Designing a minibinder against a PemK/MazF family toxin

The target is a bacterial PemK/MazF family toxin from a type II toxin-antitoxin system.

Target sequence: MKRPSDIIIDDFTDINLRTVVHVPIIVVCKNTSDYPGKYTARLWDIHKKPTRFVLVKEKIEEIRRCIPPHMARFEPESIDDPVIVETWI

Starting binder sequence: HRRPLIFKNPEELREFFYRQYDEIEEMLRELYLRAIANGEDPKAARIMYSIRFKMAKKAMQLFRAGGPDNIAAAAKIAEALLWELGYEVIFQ

Here is the predicted structure of the unmutated complex.
């Protein structure tokens, strides 16, 4: 694989996300090919697409405790990729 | 190369966003379809469309909630979306 490897982090609340991306978005997925059986939370920026910063946990509740408190949760839409569990903006 | 959208303040952007919301959603769908037509990975294109669609809904939620902090936050989201759609928001 030629793409850069992920940077696995412990918590998004320890990082000022606006210093990393212009508009922070966190996409939560379950059972992706790179992290089978796990929940992942990946930082995205609309202008720069997905970043390498990813949180990997066994349970969704562990992911949610690591989301900055000012962000809001959005449920998946019918148009969403099936692996997407929720999105935080 | 970006088409300018000129507003006095974020409240004018709010009114524009309300008035044009259905068109903005359609343009986001067109951006997605164009990405596929241009050979981008369909899974990646779908994820980007999903993210942008949710950003549009979040901006509307914040604009409706009102108050200067919510309107400022919504305006930043709207600017980012409009930039991806080929527009540059300018406050004068």
């Amino acid at each position: 694989m030629k793409r850069p490897s992920d940077i696995i982090i412990d918590d998004f609340t320890d990082i000022n996300l606006r210093t990393v991306v212009h508009v922070p978005i966190i996409v939560v997925c379950k059972n992706t090919s790179d992290y089978p059986g796990k929940y992942t939370a990946r930082l995205w920026d609309i202008h720069k697409k997905p970043t390498r910063f990813v949180l990997v946990k066994e349970k969704i509740e562990e992911i949610r405790r690591c989301i900055p408190p000012h962000m809001a949760r959005f449920e998946p839409e019918s148009i969403d990729d099936p692996v997407i569990v929720e999105t935080w903006i | 190369h970006r088409r300018p959208l000129i507003f006095k303040n974020p409240e004018e952007l709010r009114e524009f966003f309300y008035r044009q919301y259905d068109e903005i959603e359609e343009m986001l769908r067109e951006l997605y379809l164009r990405a596929i037509a241009n050979g981008e990975d369909p899974k990646a294109a779908r994820i980007m469309y999903s993210i942008r669609f949710k950003m549009a809904k979040k901006a509307m939620q914040l604009f409706r909630a009102g108050g200067p902090d919510n309107i400022a936050a919504a305006a930043k989201i709207a600017e980012a979306l409009l930039w991806e759609l080929g527009y540059e928001v300018i406050f004068q």

All structures and mutation outcomes here are computed predictions, not measurements.

Problem 1. Rate the binder mutations lysine 43 to histidine and tryptophan 83 to leucine, together, as positive, negative or null for affinity.

Solution. Negative, by prediction. In the starting binder, Lys43 on helix 2 rests against target Asp81, and Trp83 on helix 3 against target His47. The variant cannot be placed reliably on the target, perhaps because the shorter side chains miss these partners. The starting design is kept.

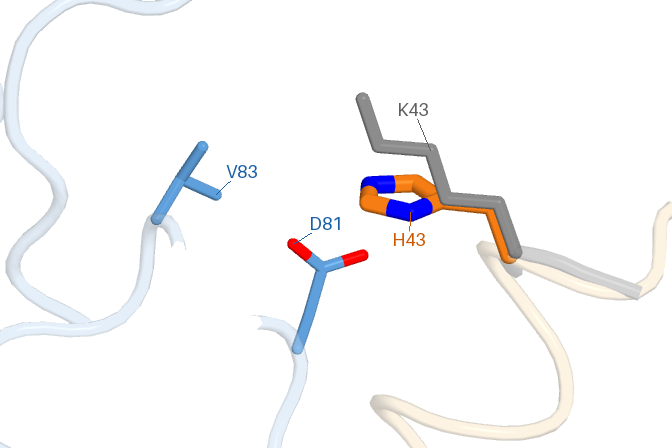
Lysine 43 to histidine, with the old side chain gray, the new one orange, and target Asp81 and Val83 blue. In every panel, a dashed line is a polar contact in that particular model; a bond that most other predictions lack is treated as absent in the text.

Problem 2. Explain what isoleucine 51 to leucine and lysine 76 to isoleucine do to binding.

Solution. They enhance predicted binding. On helix 2, Leu51 keeps target Val27 and Trp44 but gives up Ile25. On helix 3, Ile76 settles against target Arg18, which lysine only grazed. Removing a positive charge near arginine may help, though neither mutation is tested alone. Elsewhere, binder Lys58 gains a hydrogen bond to the backbone of target Ile89, while binder Glu40 and Met48 lose target Lys49. Both mutations are carried forward.

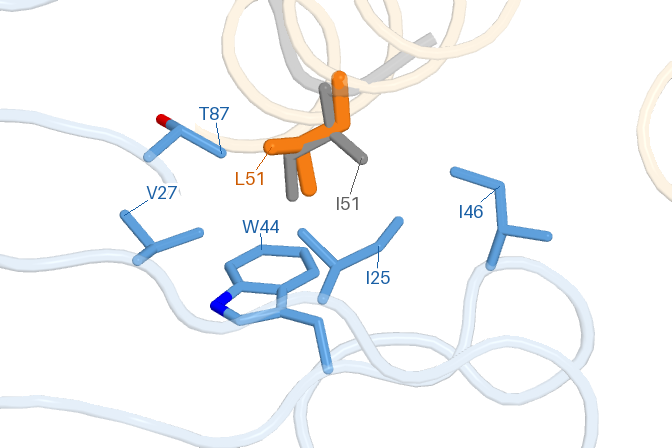
Isoleucine 51 to leucine, with target Ile25, Val27 and Trp44.

Problem 3. What is the likely effect of alanine 80 to leucine with tryptophan 83 to asparagine?

Solution. A large predicted loss in binding. Binder Ala80 lies at the edge of contact with target His22, Val23, Ile46 and His47. Leucine may crowd that space, while asparagine removes the broad ring that met target His47. No dependable bound arrangement emerges, and both are dropped.

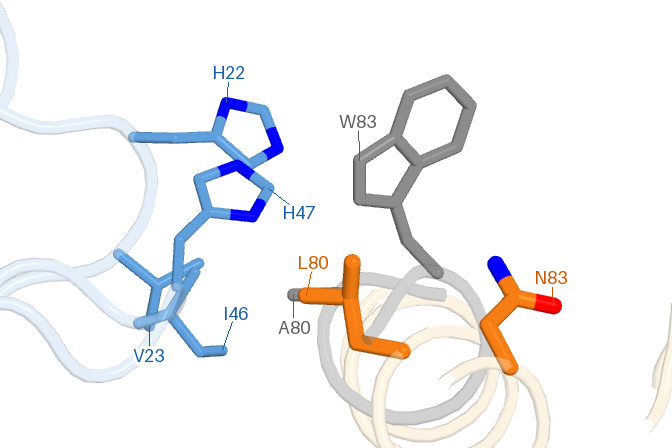
Alanine 80 to leucine and tryptophan 83 to asparagine, with target His22, Val23, Ile46 and His47.

Problem 4. Should leucine 51 to tryptophan and glutamine 61 to methionine go into the next round?

Solution. No; they are predicted to undermine binding severely. Binder Leu51 fits against target Val27 and Trp44, whereas binder Gln61 only brushes target Phe74. An oversized ring at 51 is a plausible cause, but the variant's placement is too uncertain to show it.

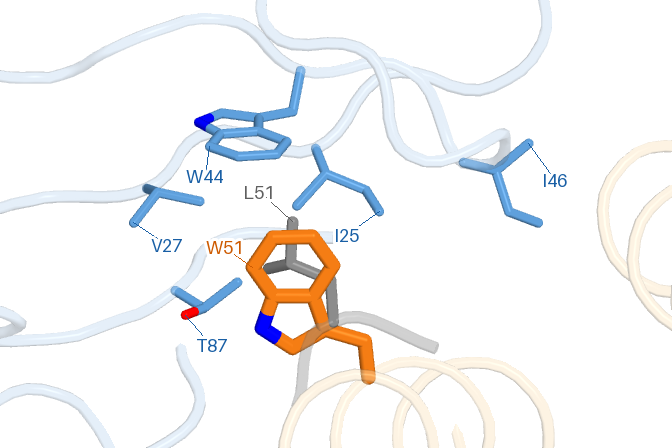
Leucine 51 to tryptophan, with target Val27, Trp44 and Ile46.

Problem 5. Would you expect leucine 51 to tyrosine to destabilise the complex?

Solution. Yes, the modelled complex is destabilised. Leucine's fit against target Val27 and Trp44 gives way to an uncertain binding position. This lone change suggests that the nonpolar patch poorly accommodates a large ring with a polar tip. Leucine stays.

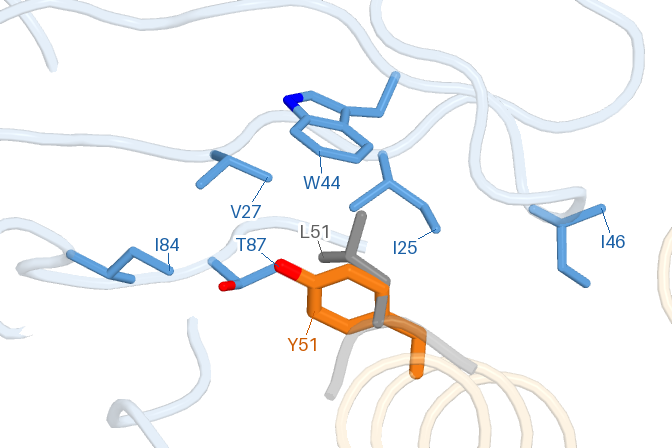
Leucine 51 to tyrosine, with target Val27, Trp44 and Ile84.

Problem 6. How is the favourability of binding affected by methionine 48 to aspartate and arginine 52 to valine?

Solution. It is predicted to go down. On helix 2, Met48 covered target Trp44 and Ile46, and binder Arg52 also leaned on Ile46. Aspartate touches target Lys48 instead, and valine finds no lasting partner. Uncovering this hydrophobic surface probably explains the loss, and neither is kept.

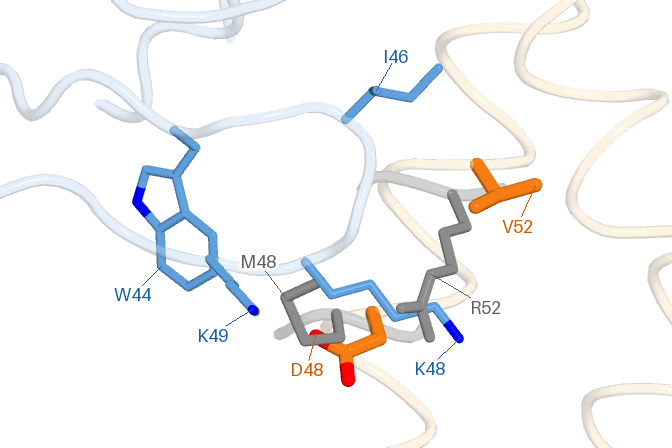
Methionine 48 to aspartate and arginine 52 to valine, with target Trp44, Ile46 and Lys48.

Problem 7. Rate isoleucine 47 to valine with leucine 51 to isoleucine as positive, negative or null for affinity.

Solution. Negative, as computed. Binder Val47 still meets target Trp44, as does binder Ile51, which trades target Val27 for Ile25. Less bulk and different branching may loosen the fit, though the similar contacts leave the cause unclear. Both are set aside.

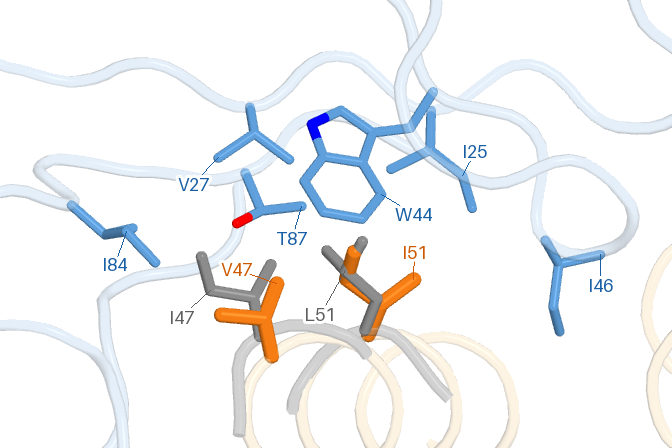
Isoleucine 47 to valine and leucine 51 to isoleucine, with target Ile25, Val27 and Trp44.

Problem 8. Explain what isoleucine 76 to valine does to binding.

Solution. It leaves predicted binding about the same. Either side chain rests on target Arg18, so isoleucine's extra carbon seems dispensable. The best design so far retains Ile76.

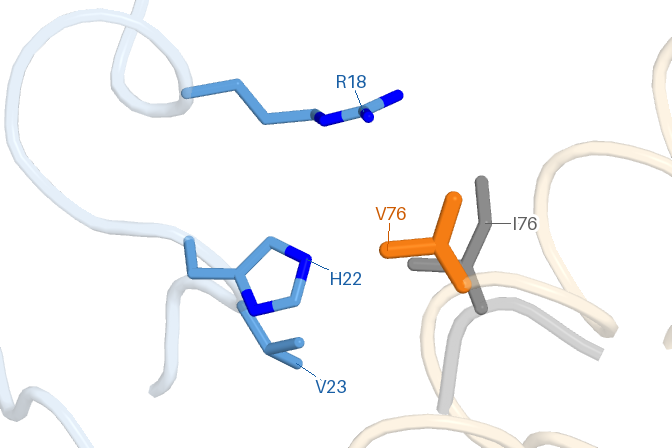
Isoleucine 76 to valine, with target Arg18, His22 and Val23.

Problem 9. What is the likely effect of methionine 55 to lysine with lysine 57 to leucine?

Solution. A large loss in modelled binding. On helix 2, Met55 sits among target Val23, Ile25 and Ile46, while binder Lys57 scarcely reaches target Glu77. The variant has no well-defined placement. Burying a charge at 55 could be costly, though the mutations are not separated. Neither goes forward.

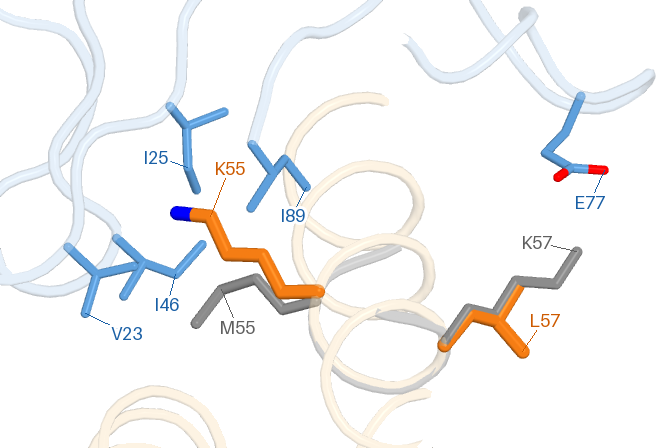
Methionine 55 to lysine and lysine 57 to leucine, overlaid on the earlier design's pose, with target Val23, Ile25, Ile46 and Glu77.

Problem 10. Should lysine 58 to arginine be carried forward?

Solution. Yes; it greatly boosts predicted binding. Lysine at this helix 2 site lay against target Phe74 and Ile89 and hydrogen-bonded to the Ile89 backbone. Arginine keeps all that, touches target Ala72 and bonds to the backbone of target His70. Its flat guanidinium group, rich in hydrogen-bond donors, appears well suited to bridging these stretches of backbone.

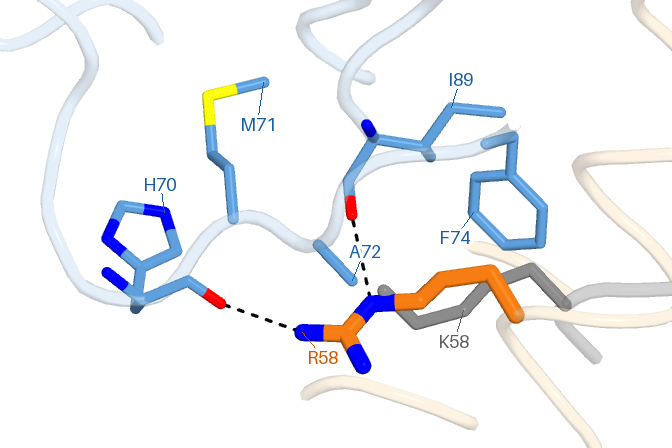
Lysine 58 to arginine, with target His70, Ala72, Phe74 and Ile89.

Problem 11. Would you expect arginine 58 to lysine with isoleucine 76 to leucine to destabilise the complex?

Solution. Yes, predicted stability falls sharply. Binder Lys58 loses target His70 and Ala72, and binder Leu76 only skims target Arg18. Packing also shifts at binder positions 48, 51 and 55. Round 10 suggests that losing arginine could suffice to explain the fall. Arg58 and Ile76 stay.

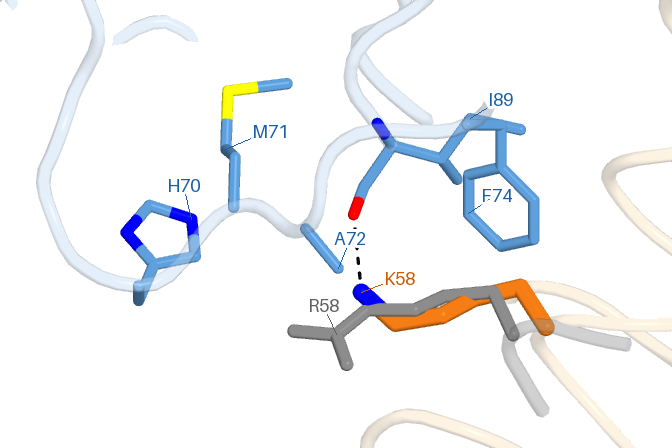
Arginine 58 to lysine, with target His70, Ala72 and Ile89.

Problem 12. How is the favourability of binding affected by serine 50 to lysine and arginine 58 to asparagine?

Solution. It drops steeply in the prediction. Binder Ser50 hydrogen-bonded to target Asp80, and lysine may be too long there despite its complementary charge. Asparagine is probably too short to replace arginine's backbone bridge. The variant's position is unresolved, and both are rejected.

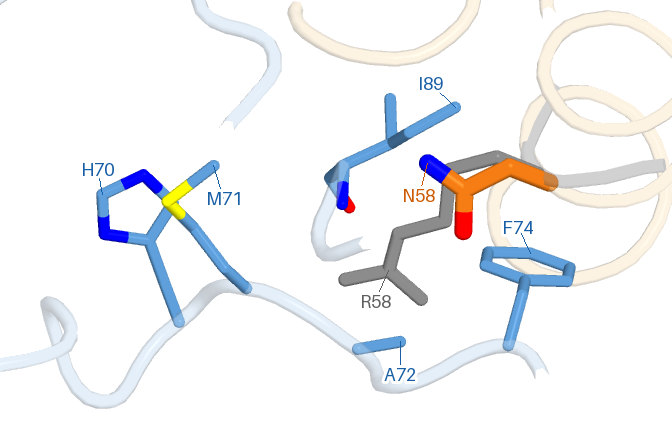
Arginine 58 to asparagine, overlaid on the earlier design's pose, with target His70, Phe74 and Ile89.

Problem 13. Rate tryptophan 83 to tyrosine as positive, negative or null for affinity.

Solution. Roughly null, by prediction. Tyrosine lies against target His47 as tryptophan did, suggesting that either aromatic ring serves. The best design so far keeps Trp83.

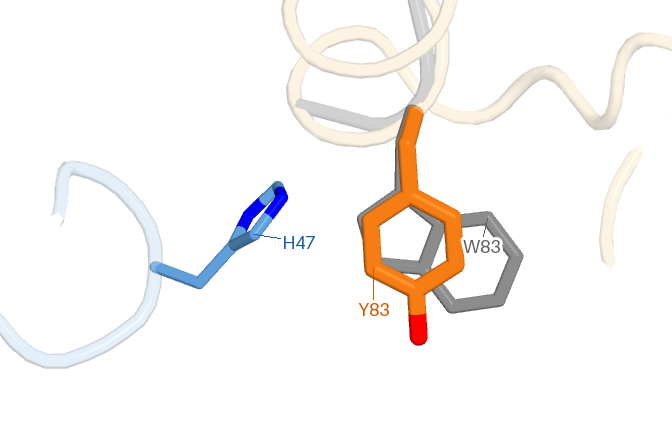
Tryptophan 83 to tyrosine, with target His47.

Problem 14. Explain what isoleucine 76 to histidine and isoleucine 77 to aspartate do to binding.

Solution. They impair predicted binding. Binder His76 keeps target Arg18 and hydrogen-bonds to the backbone of target His22. Binder position 77, previously just grazing target Val23 and Ile89, now forms a salt bridge with Arg18. These polar gains may not repay the cost of shedding water, and among other shifts binder Met55 loses target Ile25. Both isoleucines stay.

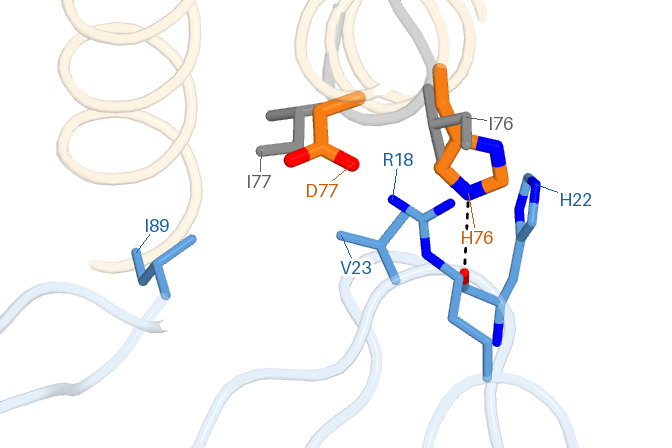
Isoleucine 76 to histidine and isoleucine 77 to aspartate, with target Arg18 and His22.

Problem 15. What is the likely effect of arginine 58 to serine?

Solution. A large loss in computed binding. Serine still touches target Phe74 and Ile89 but loses Ala72 and the backbone bonds to His70 and Ile89. This isolated change points to the value of arginine's reach, and arginine is retained.

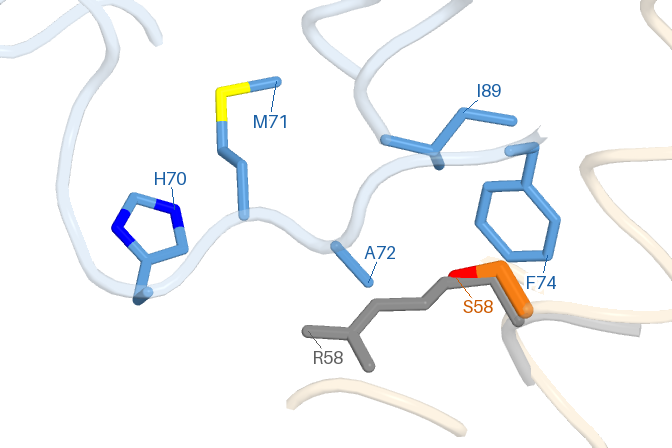
Arginine 58 to serine, with target His70, Phe74 and Ile89.

Problem 16. Should tyrosine 49 to phenylalanine and arginine 58 to asparagine be adopted?

Solution. No; they are expected to weaken binding greatly. Binder Tyr49 rested on target Ile79, and phenylalanine preserves the ring without its hydroxyl. Losing the Arg58 bridge is the likelier cause, although there is no trustworthy model of the new contacts.

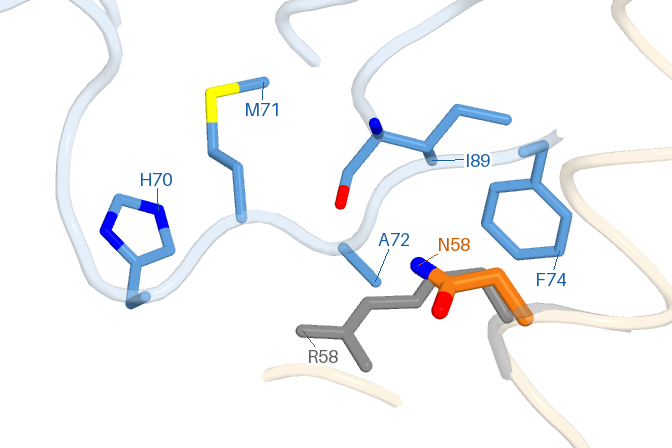
Arginine 58 to asparagine, with target His70, Ala72 and Ile89.

Problem 17. Would you expect arginine 58 to phenylalanine with glutamine 61 to phenylalanine to destabilise the complex?

Solution. Yes, the complex is predicted to be much less stable. Binder Phe58 covers target Ala72, Phe74 and Ile89, but its ring cannot supply arginine's hydrogen bonds. Position 61, already marginal, holds no consistent contact. Other packing shifts too, yet the result suggests that covering this surface is not enough. Neither is kept.

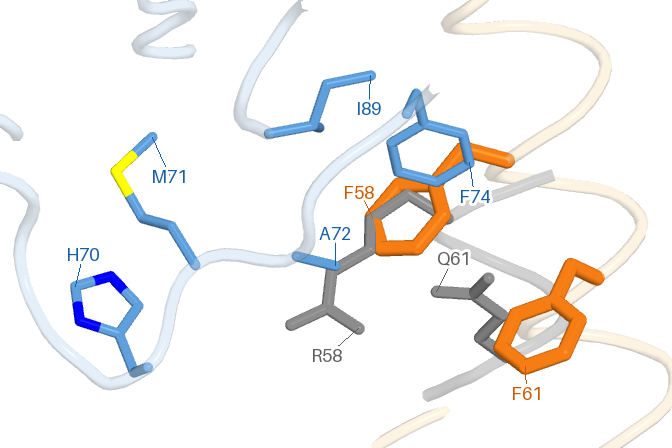
Arginine 58 and glutamine 61 to phenylalanine, with target Ala72, Phe74 and Ile89.

Problem 18. How is the favourability of binding affected by arginine 46 to alanine and isoleucine 47 to methionine?

Solution. It is predicted to go up. On helix 2, Ala46 sits against target Ile79, which arginine hardly reached. Binder Met47 keeps target Trp44 and extends to Val27 and Ile84, while binder Lys43 loses target Asp81. Flexible methionine may fill the hydrophobic patch better, but the credit belongs to the pair. Both are kept.

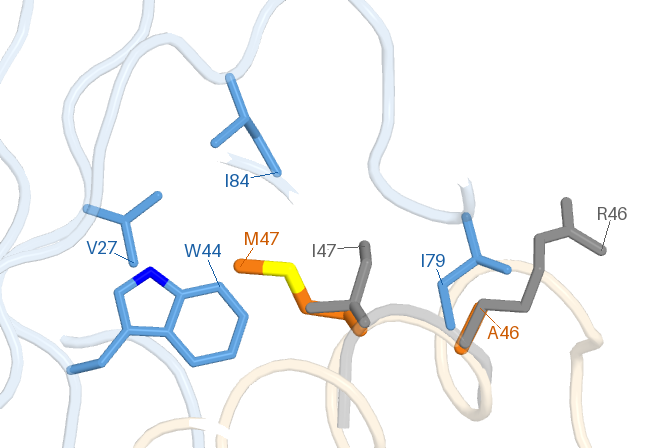
Arginine 46 to alanine and isoleucine 47 to methionine, with target Val27, Trp44, Ile79 and Ile84.

The best design overall comes from round 18. It carries Ala46, Met47, Leu51, Arg58 and Ile76, has a confidently modelled interface, and is predicted to bind far better than the start.

Final binder sequence: HRRPLIFKNPEELREFFYRQYDEIEEMLRELYLRAIANGEDPKAAAMMYSLRFKMAKRAMQLFRAGGPDNIAAAAIIAEALLWELGYEVIFQ

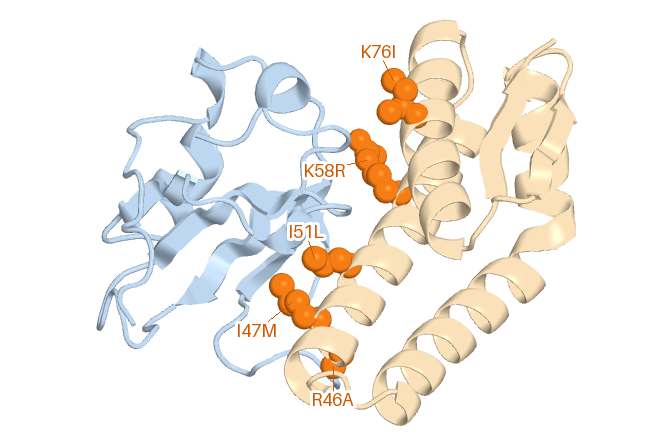
The final complex, with the target pale blue, the binder pale orange and side chains that differ from the start as orange spheres.

The predictions favor an interface carried mainly by binder helix 2. The clearest preference is arginine at 58, bridging the backbone of target His70 and Ile89. Nonpolar, nonaromatic side chains at binder positions 47, 48, 51 and 55 suit the patch around target Trp44 and Ile46, with alanine at 46 beside target Ile79. Binder Ser50 and Lys54 supply a hydrogen bond and a salt bridge to target Asp80, though Lys54 is never varied. On helix 3, isoleucine or valine at 76 suits target Arg18, and tryptophan or tyrosine at 83 suits target His47.

The predictions disfavor replacing Arg58 or putting a large ring at 51. Less certainly, because the evidence comes from paired mutations, they also disfavor charges at binder positions 48, 50, 55 and 77, extra bulk at 80, and losing the ring at 83.